An exposed strand carrying both an acid and a base, with polar side chains and a small hydrophobic patch nearby, poses a mixed chemical problem. A binder has to cover the greasy surface while compensating the polar groups for the water they lose. Here that site belongs to Mth938 domain-containing protein, and the binder is a nanobody. Nothing is tested at the bench: the structures and all changes in binding are computed.

Target: MASPKIASLSWGQMKVQGSTLTYKDCKVWPGGSRAWDWRETGTEHSPGVQPADVKEVAEKGVQTLVIGRGMSEALKVPPSTVEYLEKQGIDVRVLQTEQAVKEYNALVAQGVRVGGVFHSTC

Starting nanobody: EVQLVESGGGLVQPGRSLTLSCAASGFSVEIFFMGWYRQAPGKQRELVAAIGYRIKKYADSVKGRFTISRDNAKNSIYLQMNSLRPEDTALYYCARVLSIRTGEADVWGQGTQVTVSS

Structure prediction before any mutation:
Amino acid sequence: MASPKIASLSWGQMKVQGSTLTYKDCKVWPGGSRAWDWRETGTEHSPGVQPADVKEVAEKGVQTLVIGRGMSEALKVPPSTVEYLEKQGIDVRVLQTEQAVKEYNALVAQGVRVGGVFHSTC
Amino acid sequence: EVQLVESGGGLVQPGRSLTLSCAASGFSVEIFFMGWYRQAPGKQRELVAAIGYRIKKYADSVKGRFTISRDNAKNSIYLQMNSLRPEDTALYYCARVLSIRTGEADVWGQGTQVTVSS
């Protein structure tokens, strides 16, 4: 299944191709998306994104995972989370969320099996 | 019309060096995993080296001797092979890699022969 495009991004609002929902924080993978609920893992801006936050997307068989760390880059991404993904043979791109969406969509257009987790506020 | 074309193979003496090149067309080497595989007579094809955006991976048998690299401007990848041994003799293939964990690839070159012999 193809990775869905991110159809729009603004502060606190993301829309994903094939979904009728508007997300504040979202997970995307080949064939799907859902809300990224930080309460499921206990995630906070610091120390940041945990391996548990990216595990579901990683298990979808992605080559690359893009992390949008917020519009103001307030969400930290610890090296341990990047290492967790890289040990599984997954390339990682950690970017400010506007830039992350642009790179994610470019990868989708090129046919890469790409996933992502995106934070659309600070 | 996705295509990969290898070059640079040949006959070399043990202990010498050789550089393989692979030119890609129809897609960008920058955004996919790319790899070098080899197949010796009577053996299964094996992943020798792979390069992604942040990741490089090598087979244990070539670590410290082989280096994979990428030139995005030329849309090419390279394999620098130093301290060559007779057991490195094989047909070397460039490929677009789908999984560096499993070794699965979806685009292959035709191969370039490397022979290491006195």

Numbering is sequential along each chain, with no antibody scheme. The nanobody starts with I31, F32 and F33 of its first binding loop, CDR1, spread across target Q63, D91, L107, Q110 and V112. CDR2 follows the target from E86 to R93, and CDR3 reaches target Q63, Q88 and G89. Each step makes substitutions in the working design, the best so far, and is judged against it.

Q: Is the I31L plus I100Y variant predicted to be affinity-enhancing, affinity-reducing or neutral?

A: Strongly affinity-reducing. Beforehand, binder I31 rests against target L107, Q110 and V112, and binder I100 against target G89. The variant cannot be placed reliably on the target. Altered branching or added bulk could spoil the fit, but the two effects cannot be separated.

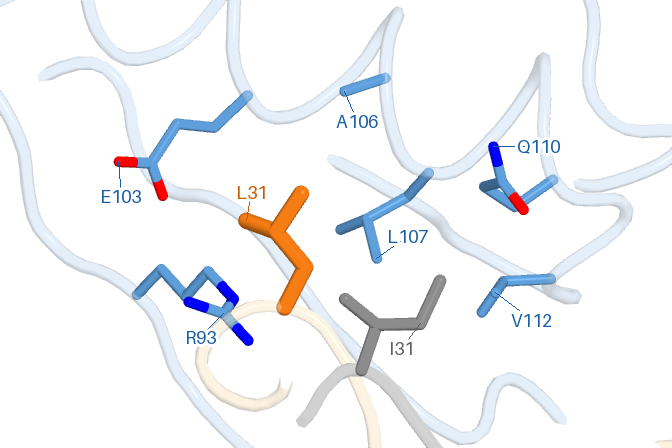
I31L near target L107, Q110 and V112, with the old side chain in gray, the new one in orange and target residues in blue. Only one of the repeated predictions is pictured each time, with dashes for its possible hydrogen bonds; a bond that most other predictions lack is treated as absent in the text.

Q: Consider Y53M with R101K. Does the pair raise, lower or preserve predicted binding?

A: It raises it, and both substitutions enter the working design. Binder M53 keeps the tyrosine's backbone hydrogen bond to target D91 and its packing against D91 and R93, and also reaches target T64. Binder K101 gives up the arginine's contact with target Q88. A flexible methionine may settle better along the strand, though either change could supply the gain.

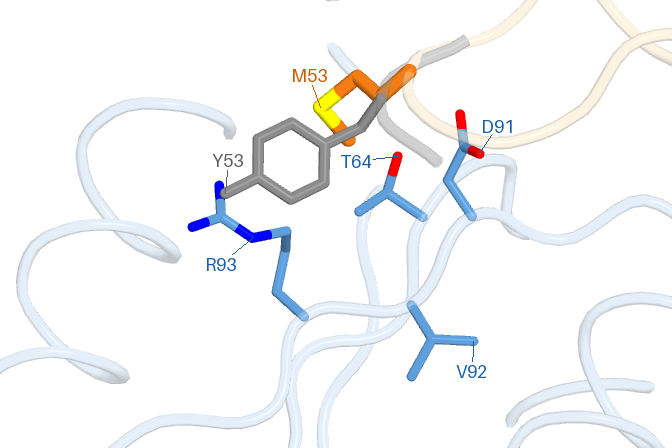
Y53M beside target T64, D91 and R93.

Q: Would F33T with I100H tighten or loosen the modelled grip?

A: Loosen it, by a lot. Binder F33 normally lies against target Q63 and D91, and binder I100 against target G89. With more polar residues at both positions, no dependable bound arrangement emerges. Lost nonpolar surface is a plausible cause.

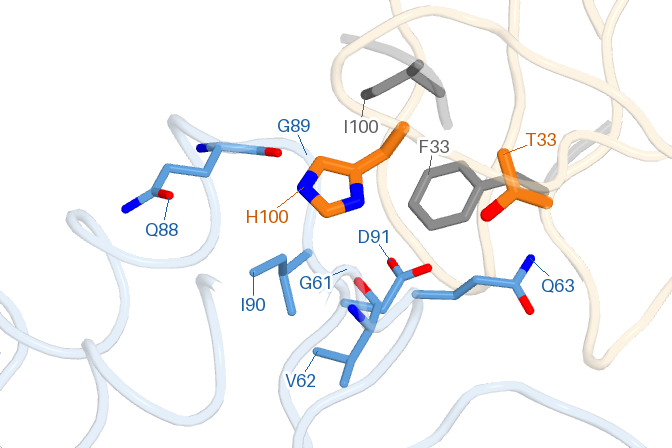
F33T and I100H with target Q63, Q88, G89 and D91.

Q: How does F33Y alone classify for predicted affinity: enhancing, reducing or neutral?

A: Sharply reducing. Tyrosine adds only a hydroxyl to the ring that meets target Q63 and D91, yet the nanobody's placement becomes uncertain. The hydroxyl may lack room, or lack a partner to repay the cost of burying it.

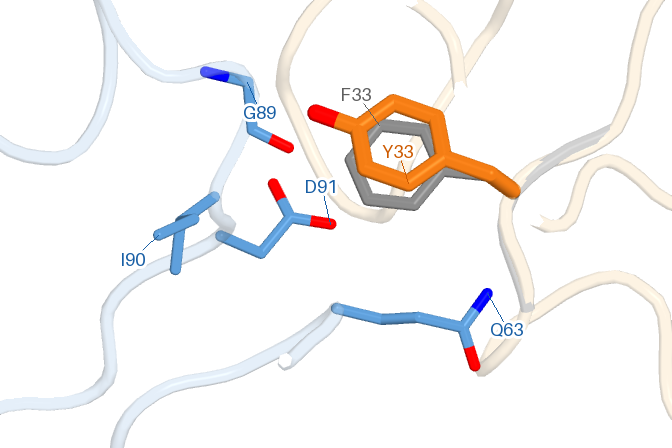
F33Y, laid onto the earlier design's pose, near target Q63, G89 and D91.

Q: Take I31V with S99N. Is computed binding raised, lowered or preserved?

A: Raised, and both are carried forward. The smaller binder V31 still covers target L107, Q110 and V112, while binder position 99 has no lasting contact before or after. Elsewhere, binder I55 gains a backbone hydrogen bond to target D91, and binder K101 meets target Q88. That suggests a small reseating of the loops, which neither substitution can claim alone.

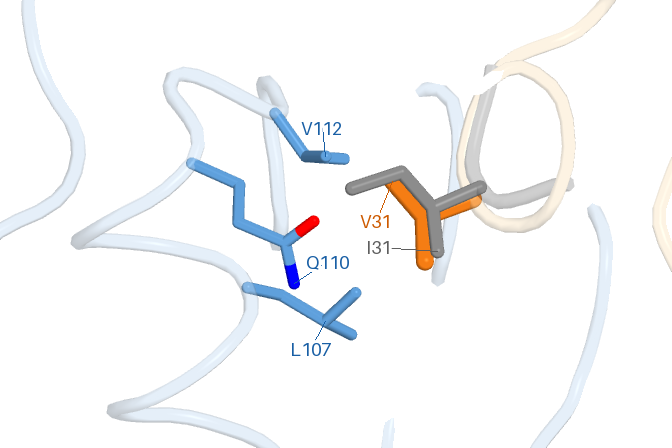
I31V against target L107, Q110 and V112.

Q: Would F33N be expected to tighten or loosen the hold on the target?

A: Loosen it. Binder N33 touches target Q63 and forms a backbone hydrogen bond with it, but lacks the ring's contact with target D91. Binder V31 gains a backbone bond to target Q63 as binder V97 loses its own, and binder I55 leaves target I90. The new polar contacts apparently do not make up for the losses.

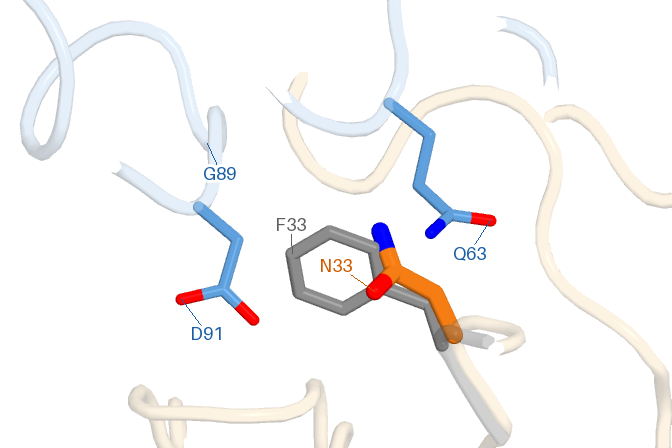
F33N near target Q63, G89 and D91.

Q: Classify S28D plus F33L: does it enhance predicted affinity, reduce it or leave it alone?

A: It is about neutral, so the working design stays. Binder position 28 only grazes target Q110 either way. Binder L33 keeps target Q63 but loses D91. Backbone bonding to target Q63 passes from binder V97 to V31, and binder K57 gains a hydrogen bond to the backbone of target E86. Leucine may be a passable nonpolar stand-in, unless S28D is masking a cost.

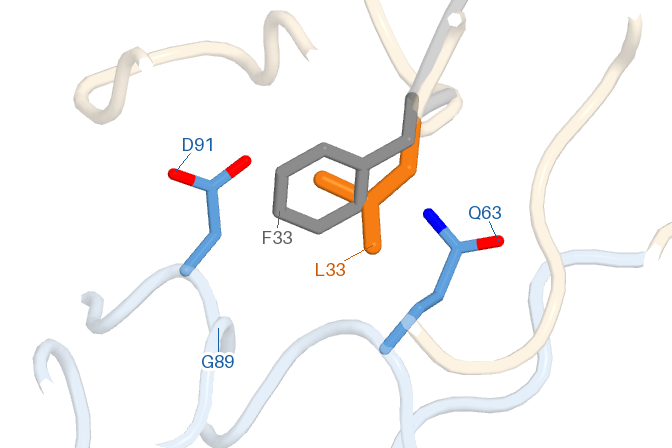
F33L alongside target Q63, G89 and D91.

Q: Consider G52A. Does it raise, lower or preserve modelled binding?

A: It lowers it greatly. Both glycine and alanine merely brush target D91, but their neighbors suffer: binder M53 loses target T64, and binder I55 loses target G89 and I90. New backbone bonds from binder V31 and F33 to target Q63 do not compensate. CDR2 probably needs glycine's small size or backbone freedom to lie properly.

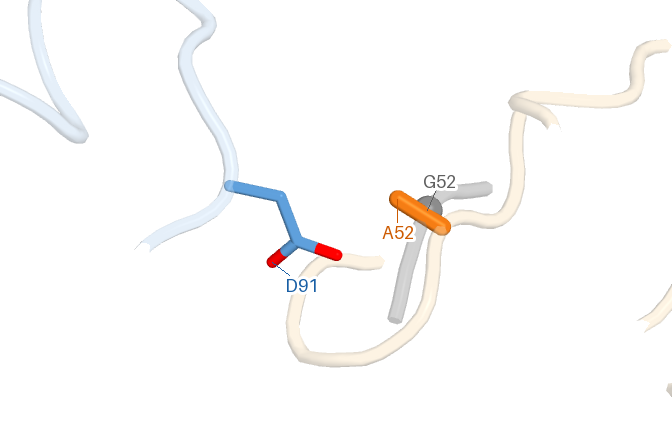
G52A next to target D91.

Q: Would F33Y with I55R tighten or loosen the predicted grip?

A: Loosen it considerably. Binder I55 spans target E86, G89, I90 and D91, with a backbone bond to D91. Arginine keeps only target E86, although it forms a salt bridge there. Binder Y33 trades target Q63 for G89, and binder M53 loses target T64. F33Y already fares poorly alone, so the arginine's share is unclear, but its salt bridge brings no rescue.

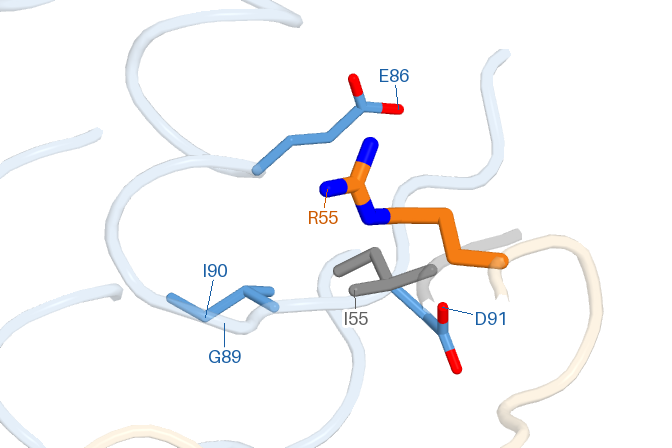
I55R with target E86, G89, I90 and D91.

Q: Is S28G plus F32L computed to be affinity-enhancing, affinity-reducing or neutral?

A: Heavily affinity-reducing. In the working design, binder S28 skims target Q110, while binder F32 covers target G111 and V112. The variant yields no trustworthy complex. Leucine could cover that patch less well, and glycine could slacken the loop, but this step cannot distinguish them.

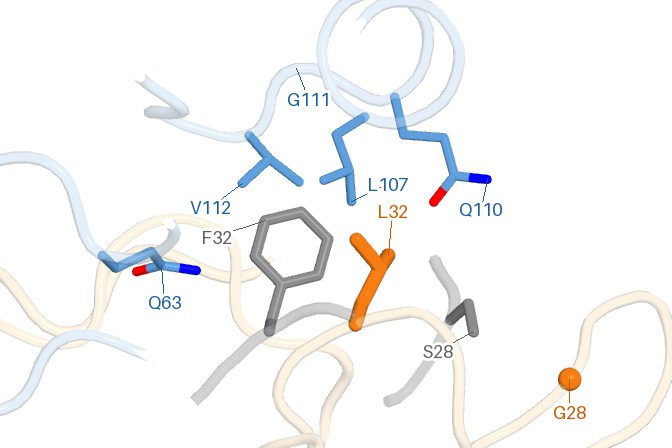
F32L and S28G near target Q110, G111 and V112.

Q: Take R54L with L98S. Does predicted binding rise, fall or hold?

A: It falls steeply. Binder R54 forms a salt bridge with target E86 and a backbone bond to target D91, whereas binder L98 hardly reaches target Q63. The variant has no well-defined position on the target. Removing the charge is the likelier cause, though that is only an inference.

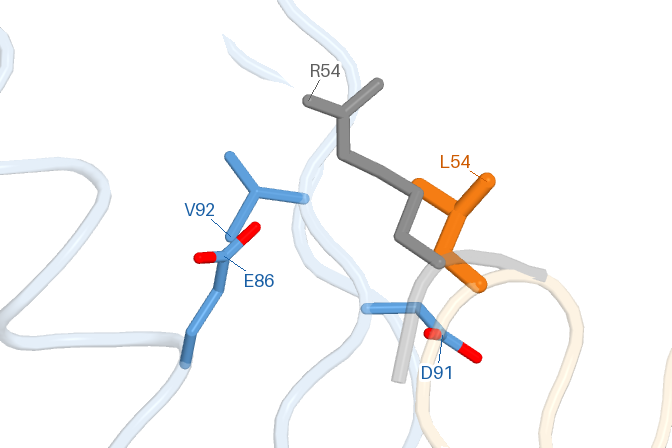
R54L beside target E86, D91 and V92.

Q: Would M53R tighten or loosen the computed hold?

A: Tighten it, and R53 joins the working design. The arginine retains the backbone bond to target D91 and the packing against D91 and R93. However, it loses target T64 and brings a positive charge near target R93, while binder I55 loses its bond and packing with target D91. These contacts do not explain the improvement.

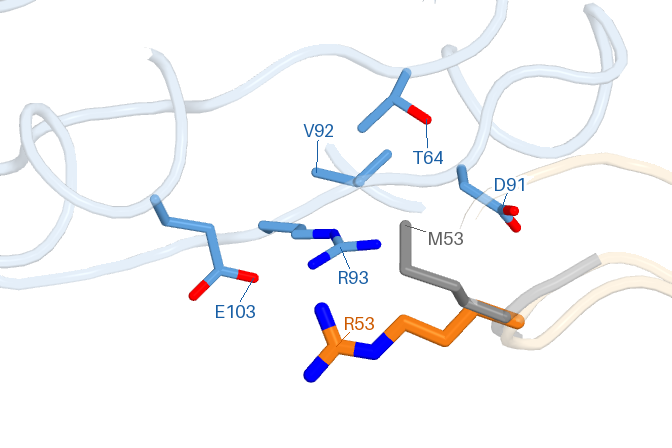
M53R among target T64, D91, R93 and E103.

Q: Where does F32L alone fall for predicted affinity: enhancing, reducing or neutral?

A: Reducing, by a wide margin. Without the binder's ring over target G111 and V112, no convincing bound orientation appears. The substitution is therefore damaging even without S28G. Leucine is hydrophobic too, so phenylalanine's reach or flat face probably matters.

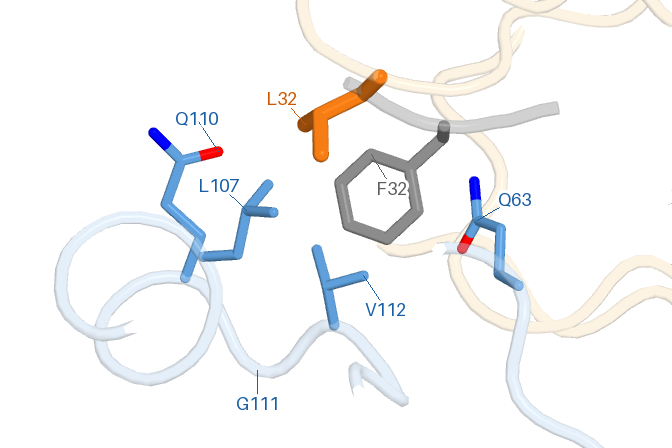
F32L by target L107, G111 and V112.

Q: Consider F32Y with G52R. Is expected binding raised, lowered or preserved?

A: Lowered severely, and the complex is too uncertain to read new contacts from. One change adds a hydroxyl to the ring lying on target G111 and V112. The other inserts a long side chain where glycine just reaches target D91. Crowding in CDR2 would fit the G52A result, leaving the tyrosine's own effect unknown.

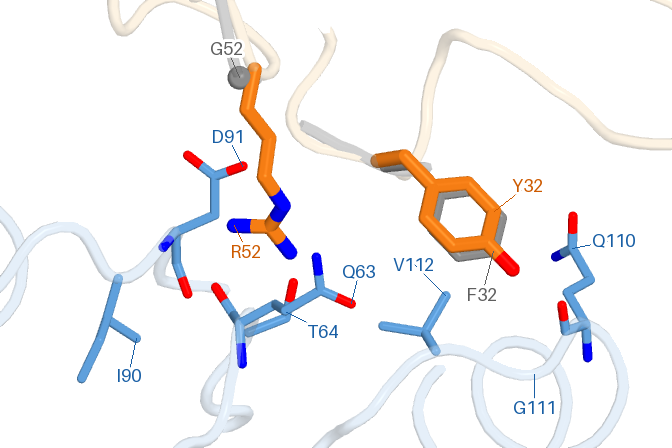
F32Y and G52R, laid onto the earlier design's pose, with target T64, D91, G111 and V112.

Q: Would R53W with R54K tighten or loosen the modelled grip?

A: Loosen it. Binder W53 still lies against target D91 and R93, without the like-charge pairing, and binder I55 recovers its contacts with target D91. Both substituted positions keep their backbone bonds, but binder K54 makes no salt bridge to target E86. Lysine may lack arginine's reach and geometry, though the tryptophan could also contribute.

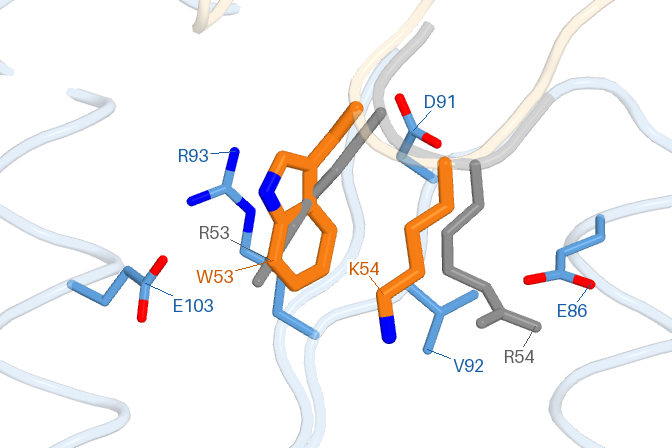
R53W and R54K near target E86, D91 and R93.

Q: Classify R54W: is its predicted effect on affinity enhancing, reducing or neutral?

A: Strongly reducing. Binder W54 keeps the backbone bond to target D91 but gives up the salt bridge to target E86. It instead leans on target D91 and R93, where binder R53 loses its packing. Binder I55 regains a backbone bond to target D91, yet the charge pair seems worth more than these gains.

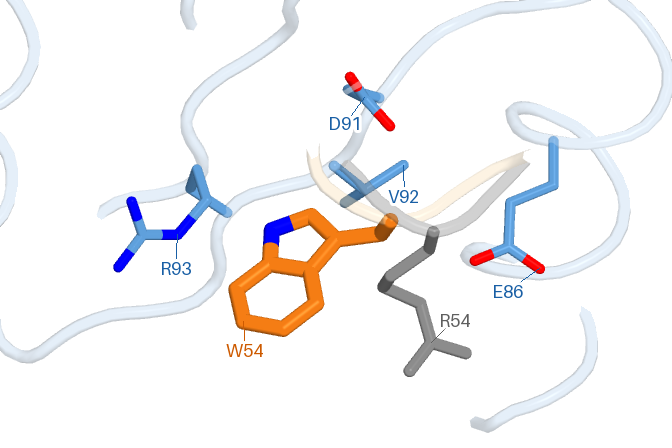
R54W with target E86, D91, V92 and R93.

Q: Take G52R with I55P. Does the pair raise, lower or preserve computed binding?

A: It lowers it drastically. Binder R52 now presses on target D91 and hydrogen-bonds to target T64, and binder R52 and R53 both form salt bridges with that aspartate. But binder P55 loses the isoleucine's hold on target E86, G89 and I90, and binder R53 and R54 lose their backbone bonds to target D91. Extra charge pairs appear to be poor compensation for a disrupted loop.

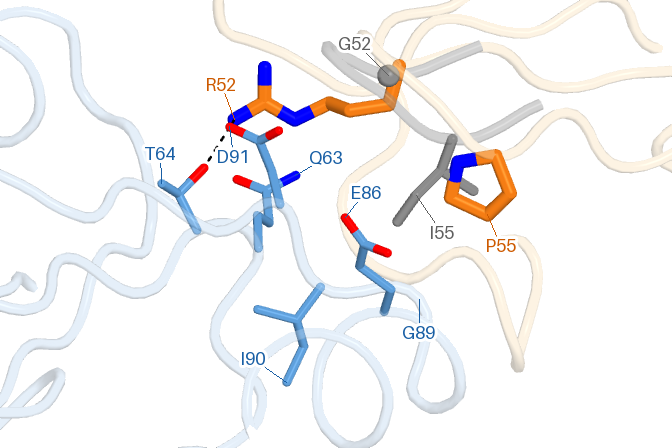
I55P and G52R among target T64, E86, G89, I90 and D91.

Q: Would L98R be predicted to tighten or loosen the grip?

A: Neither, likely, so leucine stays. Binder L98 makes only glancing contact with target Q63. Arginine here approaches the similarly charged target R113, and binder R53 loses its packing on target D91. The position may be peripheral enough to absorb the change.

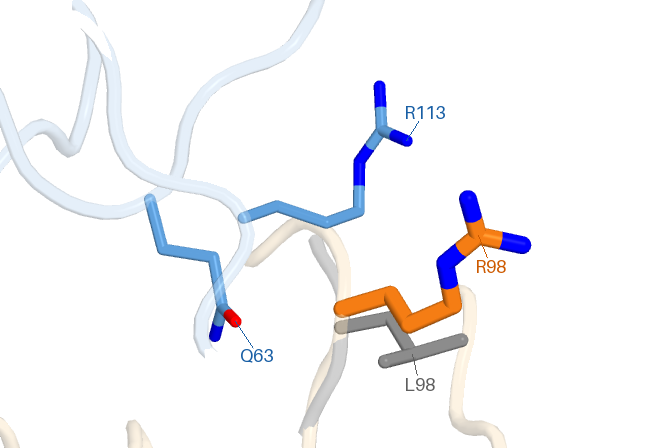
L98R near target Q63 and R113.

The best design overall carries I31V, Y53R (by way of methionine), S99N and R101K. It is predicted to bind far better than the starting nanobody, and its interface is modelled with confidence.

Final nanobody: EVQLVESGGGLVQPGRSLTLSCAASGFSVEVFFMGWYRQAPGKQRELVAAIGRRIKKYADSVKGRFTISRDNAKNSIYLQMNSLRPEDTALYYCARVLNIKTGEADVWGQGTQVTVSS

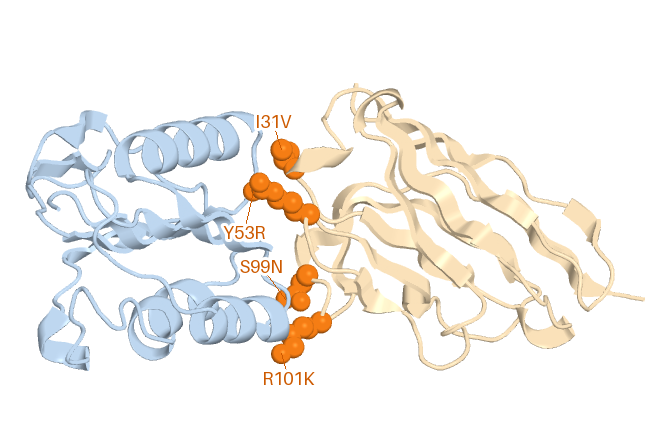
The whole final complex, with the target pale blue, the binder pale orange and side chains that differ from the start as orange spheres.

The predictions favor a CDR2 that lies along the target strand, with backbone hydrogen bonds from binder positions 53 and 54 to target D91. Within that loop they prefer glycine at 52, arginine at 54 to pair with target E86, and isoleucine at 55 across target E86, G89 and I90. Binder position 53 is more accommodating, with long, flexible arginine doing best.

In CDR1, the favored arrangement is a compact valine at 31 against target L107, Q110 and V112, phenylalanine at 32 over target G111 and V112, and a nonpolar residue at 33, phenylalanine or possibly leucine, beside target Q63. In CDR3, binder V97, I100 and K101 meet target Q63, G89 and Q88 respectively, though no step isolates their value.

The changes to avoid, by these predictions, are a side chain at binder position 52, loss of the arginine at 54 or the ring at 32, polar groups at 33, and new salt bridges that come at the expense of packing and backbone hydrogen bonds.